Researcher: This site on a lipid-transfer protein-like molecule from mango mixes greasy helix side chains, charges of both signs and exposed loop backbone. How can a nanobody cover the grease without stranding polar groups?

Target: MNRLIGLLTILAFLTRPALTAPSCSTVKQQLVPCLGFIKDITDRPSDSCCSGTKEIGDQTKTQGDRQAICECLKNILAVAGTYDKNRIPQIPKTCGVPISLPPIDSSTDCSEAITEYVF

Starting nanobody: EVQLVESGGGLVQPGGSLRLSCAASGRTSRIEAMAWFRQAPGQEREFVAGIEFFFGATLYADSVRGRFTNSRDNSKNTLYLQMNSLRAEDTAVYYCAARLPSRDRNIPGLRRLSYWGQGTLVTVSS

Modeller: All structures and binding outcomes here are computed, not measured. Numbering runs sequentially along each chain, without antibody conventions. Each mutant is compared with the parent, the best design so far.

Researcher: In A33W+R99Y, binder Ala33 grazes target Ile41, and Arg99 hydrogen-bonds to target Lys39's backbone. How does the interaction change?

Modeller: It is predicted to diminish, and no reliable pose emerges. Two aromatic rings may crowd this spot.

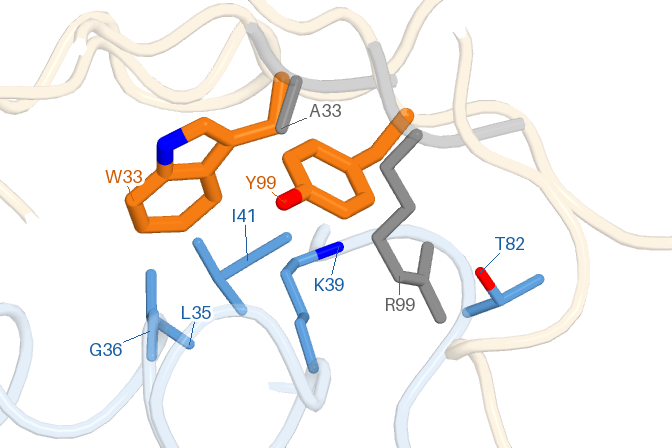
A33W+R99Y near target Lys39 and Ile41, with old side chains gray, new ones orange and target residues blue. The close-ups each come from a single predicted structure, whose polar contacts are dashed; the text goes by what most predictions agree on, which may be fewer bonds.

Researcher: Binder Glu32 hydrogen-bonds to target Thr82, Arg112 salt-bridges target Asp40, and Ser102 lacks steady contact. Tighter or looser after E32R+S102N+R112M?

Modeller: Far looser, by prediction, with no dependable pose. Reversing one charge and removing another may upset the electrostatic match.

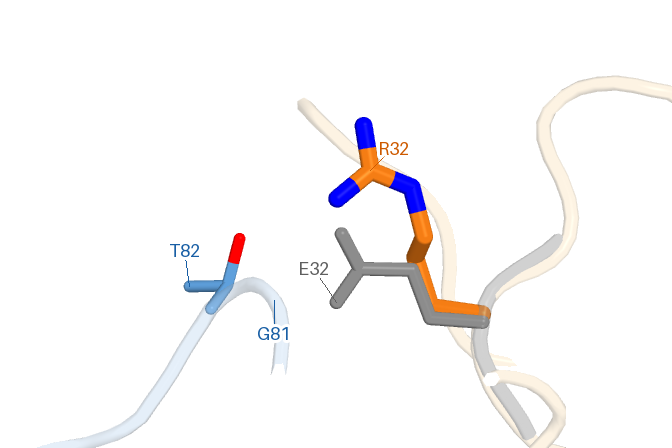
E32R on the parent's pose, beside target Gly81 and Thr82.

Researcher: What does E32D+R105K+L110G do? Binder Glu32 bonds to target Thr82, Arg105 to target Tyr83's backbone, and Leu110 has no steady partner.

Modeller: It enhances predicted binding and becomes the parent. Both bonds fade, while Gly110 brushes target Asp40. Binder Glu52 gains a salt bridge to target Lys39, which may compensate.

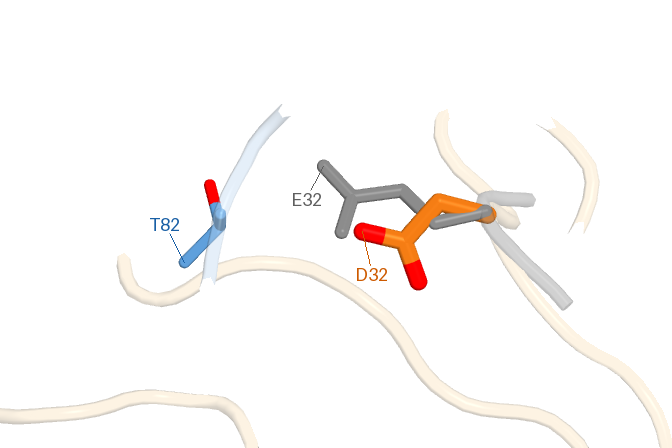
E32D beside target Thr82.

Researcher: Binder Phe55 covers target Lys28, Leu35, Ile76, Val79 and Ala80; Ala35 and Pro108 skim target Ile41 and Asp84, respectively. Which way does A35G+F55S+P108F shift affinity?

Modeller: Predicted affinity drops steeply, and the pose becomes uncertain. Serine probably cannot cover that hydrophobic patch, though the other edits may contribute.

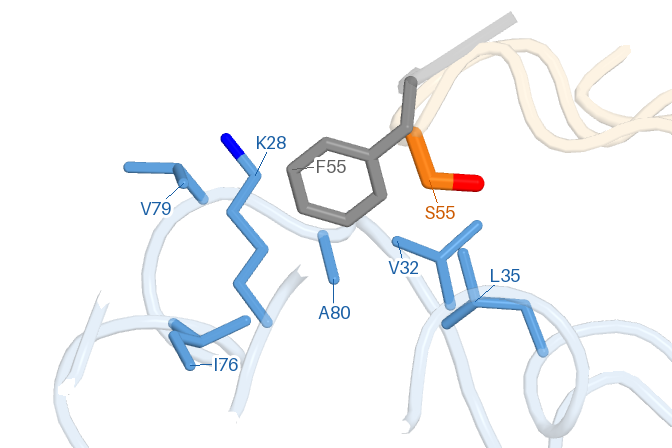
F55S on the parent's pose, near target Leu35, Ile76 and Val79.

Researcher: How would you classify F55L+R99M+S102Q+G110L? Binder Phe55 covers that patch, Arg99 bonds to the backbone of target Lys39 and Thr82, and Ser102 and Gly110 make glancing contacts.

Modeller: Enhancing, as modelled, so it is carried forward. Leu55 retains target Leu35, Val79 and Ala80, and Met99 meets target Ile41. Removing a positive charge beside target Lys39 plausibly relieves repulsion.

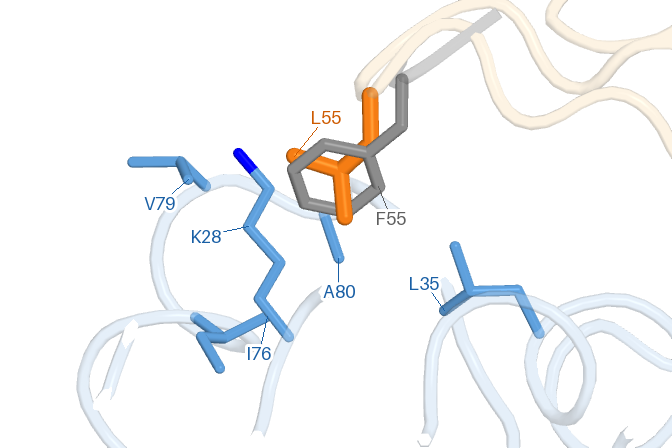
F55L among target Leu35, Val79 and Ala80.

Researcher: Binder Leu55 and Met99 hold those contacts, Lys105 grazes target Tyr83, and Arg112 touches target Lys39 and Asp40. How does L55F+M99R+K105R+R112K alter the interaction?

Modeller: It is predicted to diminish greatly. Phe55 reaches more of the patch, but Arg99 again crowds target Lys39 with like charge, and Lys112 loses a backbone bond. Either could outweigh the coverage.

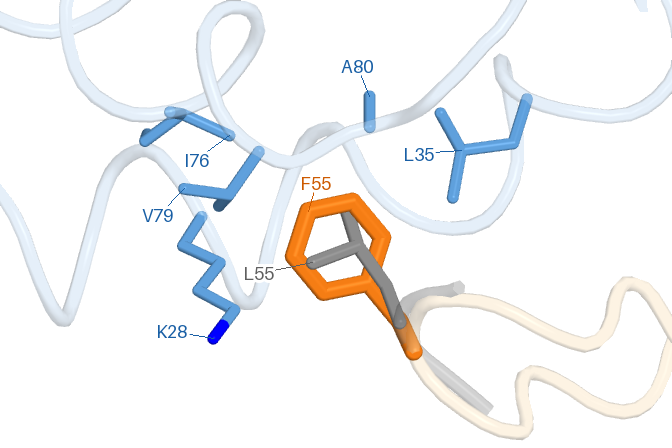
L55F among target Lys28, Leu35 and Ile76.

Researcher: Binder Ala33 rests on target Ile41, Phe54 on target Ala80 and Gly81, and Pro101 on target Thr82. Tighter or looser with A33V+F54G+P101Q?

Modeller: Tighter in the model, giving a new parent. Val33 contacts target Lys39 and Ile41, while Gly54 and Gln101 touch little. Binder Asp32 gains a salt bridge to target Lys39 and a bond to target Thr82's backbone. Losing the ring may let the surfaces settle together.

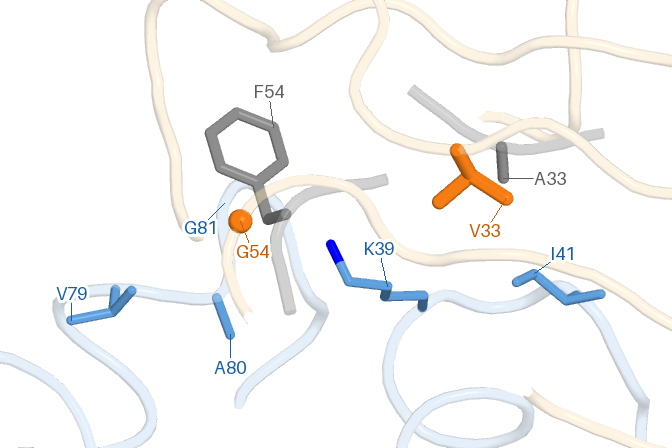
F54G+A33V near target Lys39, Ile41 and Ala80.

Researcher: And V33I+Q102Y+K105R? Binder Val33 has those contacts, Gln102's backbone bonds to target Thr82, and Lys105 bonds to the backbone of target Leu77, Ala78 and Tyr83.

Modeller: Predicted binding is about unchanged, so the parent stays. Most contacts survive, probably because two edits are conservative and position 102 bonds through its backbone.

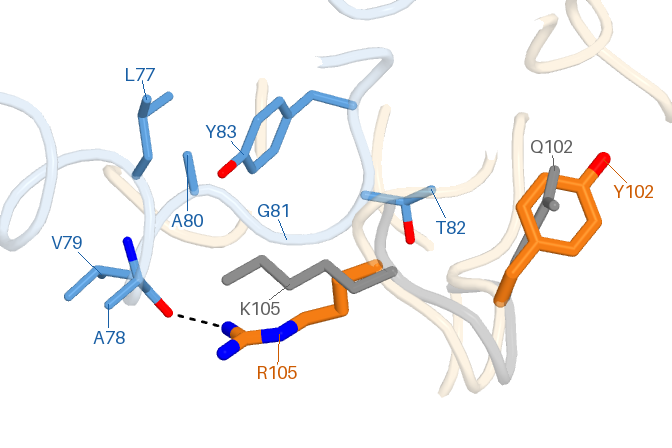
K105R+Q102Y near target Ala78, Thr82 and Tyr83.

Researcher: Binder Asp32 and Val33 both meet target Lys39, and Asp104 skims target Thr82. Where does D32E+V33R+D104T send affinity?

Modeller: Sharply downward, the prediction says, without a trustworthy pose. Arg33 would put bulk and positive charge beside target Lys39, a plausible cause.

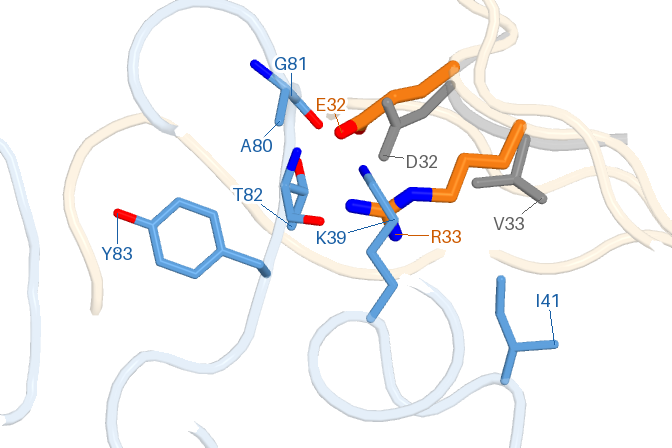
D32E+V33R on the parent's pose, near target Lys39 and Ile41.

Researcher: Binder Gly54 and Leu113 brush target Val79 and Ile41, respectively; Met99 touches target Lys39, and Asn106 bonds to target Lys85's backbone. Is G54I+M99T+N106Y+L113Y enhancing, neutral or detrimental?

Modeller: Strongly detrimental, as computed. The pose shifts: Ile54 meets target Ala80, Tyr106 moves to target Lys39 and Asp40, and Thr99 loses steady contact. The added bulk may displace the binder.

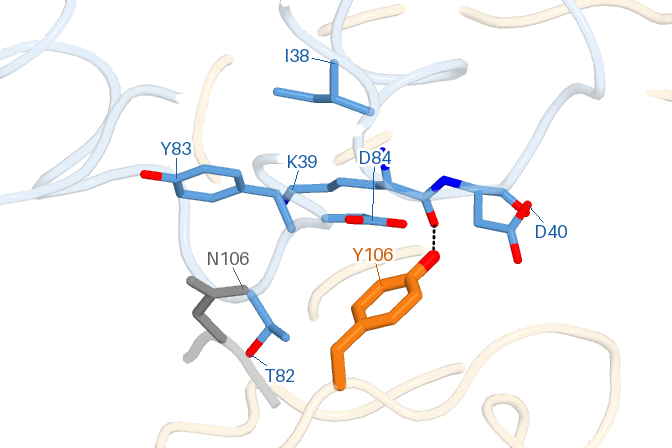
N106Y near target Lys39, Asp40 and Tyr83, with the parent laid onto the new pose.

Researcher: Binder Leu59 lies against target Val32 and Leu35, while Arg112 only grazes target Asp40. How does L59F+R112A change the interaction?

Modeller: The predicted interaction is enhanced, and this becomes the parent. Phe59 spans target Leu35, Gly36 and Ile41, and binder Asp62 gains hydrogen bonds to target Ser48. The flat ring probably suits the surface over glycine, while Ala112 sacrifices little.

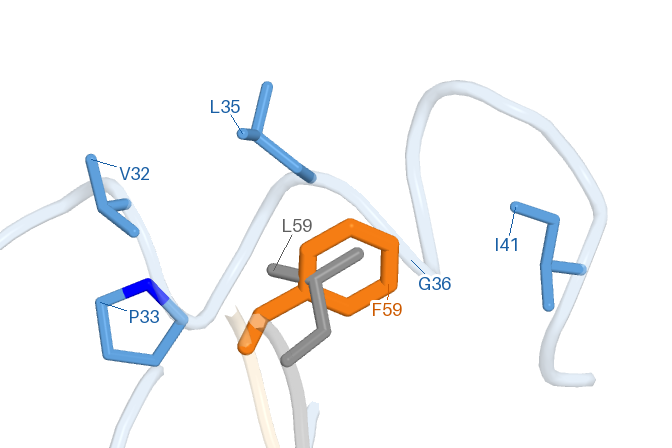
L59F near target Leu35, Gly36 and Ile41.

Researcher: Binder Phe59 sits there, Gly54 skims target Val79, and Met99 touches target Thr82. Tighter or looser after G54L+F59L+M99R?

Modeller: Much looser, by prediction. Leu54 meets target Ala80, Leu59 contacts only target Pro33, and Arg99 again approaches target Lys39. As with Ile54, binder Asp32 loses its bond to target Thr82, suggesting that bulk at 54 interferes.

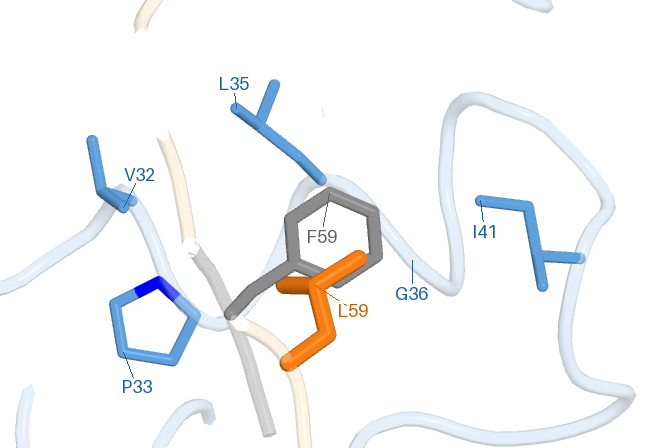
F59L near target Pro33, Leu35 and Ile41.

Researcher: What does V33I+M99Q+Q102A+I107L do? Binder Val33 contacts target Lys39 and Ile41; the other three touch target Thr82, and Ile107 also pairs backbones with target Tyr83.

Modeller: It leaves modelled binding about level, and the parent stands. Some contacts go, but Ala102 and Leu107 keep their backbone bonds, which may matter more than their side chains.

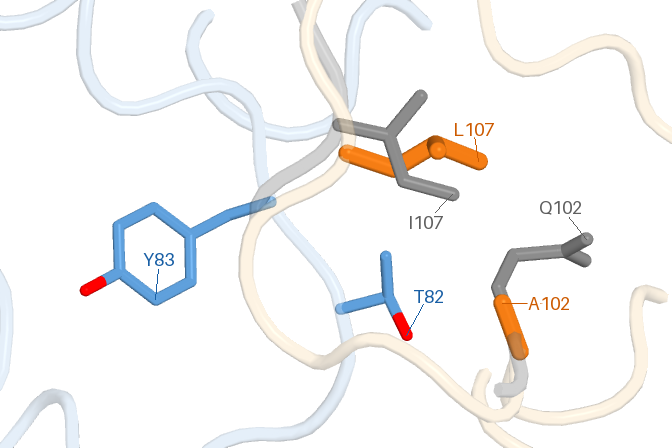
I107L+Q102A beside target Thr82 and Tyr83.

Researcher: Binder Asp32 links target Lys39 and Thr82, and Phe59 covers target Leu35, Gly36 and Ile41. Which way does affinity move with D32E+F59M?

Modeller: Downward, as predicted. Glu32 keeps its links and adds another, but Met59 retains only target Leu35. Lost ring coverage seems the likelier cause, though neither edit is isolated.

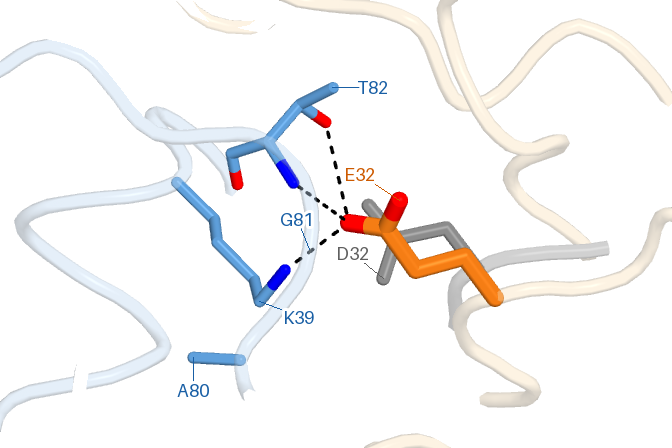
D32E near target Lys39 and Thr82.

Researcher: Binder Lys105 bonds to the backbone of target Leu77, Ala78, Ala80 and Tyr83. Val33 meets target Lys39 and Ile41, while Asp104 and Pro108 make only light contact. How would you classify V33I+D104N+K105S+P108E?

Modeller: Detrimental in the model. Ile33 keeps its contacts, but Ser105 merely brushes target Tyr83, and Glu108 has no steady partner. Serine is probably too short to reach the carbonyls at the helix end, which suit a positive charge.

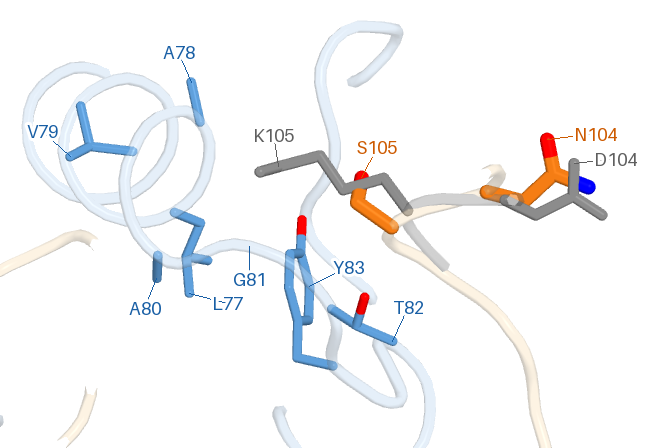
K105S+D104N near target Leu77, Ala78 and Tyr83.

Researcher: Which design is best overall?

Modeller: The parent made by L59F+R112A, predicted to bind far better than the start, with a confidently modelled interface.

Final nanobody: EVQLVESGGGLVQPGGSLRLSCAASGRTSRIDVMAWFRQAPGQEREFVAGIEFGLGATFYADSVRGRFTNSRDNSKNTLYLQMNSLRAEDTAVYYCAAMLQQRDKNIPGLRALSYWGQGTLVTVSS

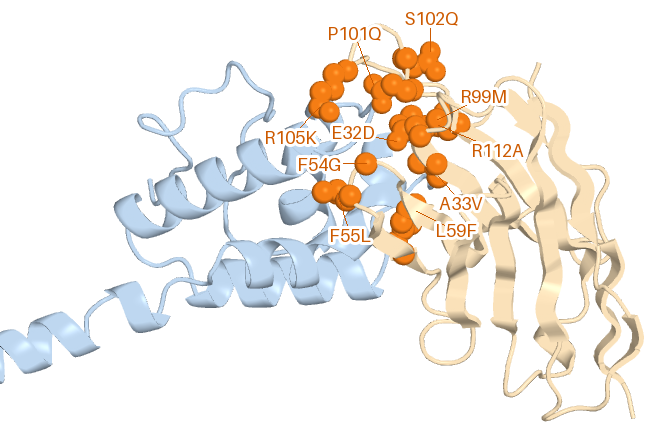
The final complex, with the target pale blue, the binder pale orange and changed side chains as orange spheres.

Researcher: What does this target want from a binder?

Modeller: Edits came in groups, so individual preferences are inferences. The predictions favor leucine at binder position 55 for the target's hydrophobic patch, and phenylalanine at 59 across target Leu35, Gly36 and Ile41. Around target Lys39, they favor binder Asp32 and Glu52, valine or isoleucine at 33, and uncharged methionine or glutamine at 99.

The target's loop around Thr82 and Tyr83 takes backbone bonds from binder positions 102, 105 and 107. Position 102 tolerates varied side chains, while 105 suits lysine or arginine, long enough to reach the helix end.

The predictions discourage bulk at binder position 54, where glycine fares best, very large residues at 33, serine at 55 or 105, and arginine at 32, 33 or 99, close to the target's positive Lys39.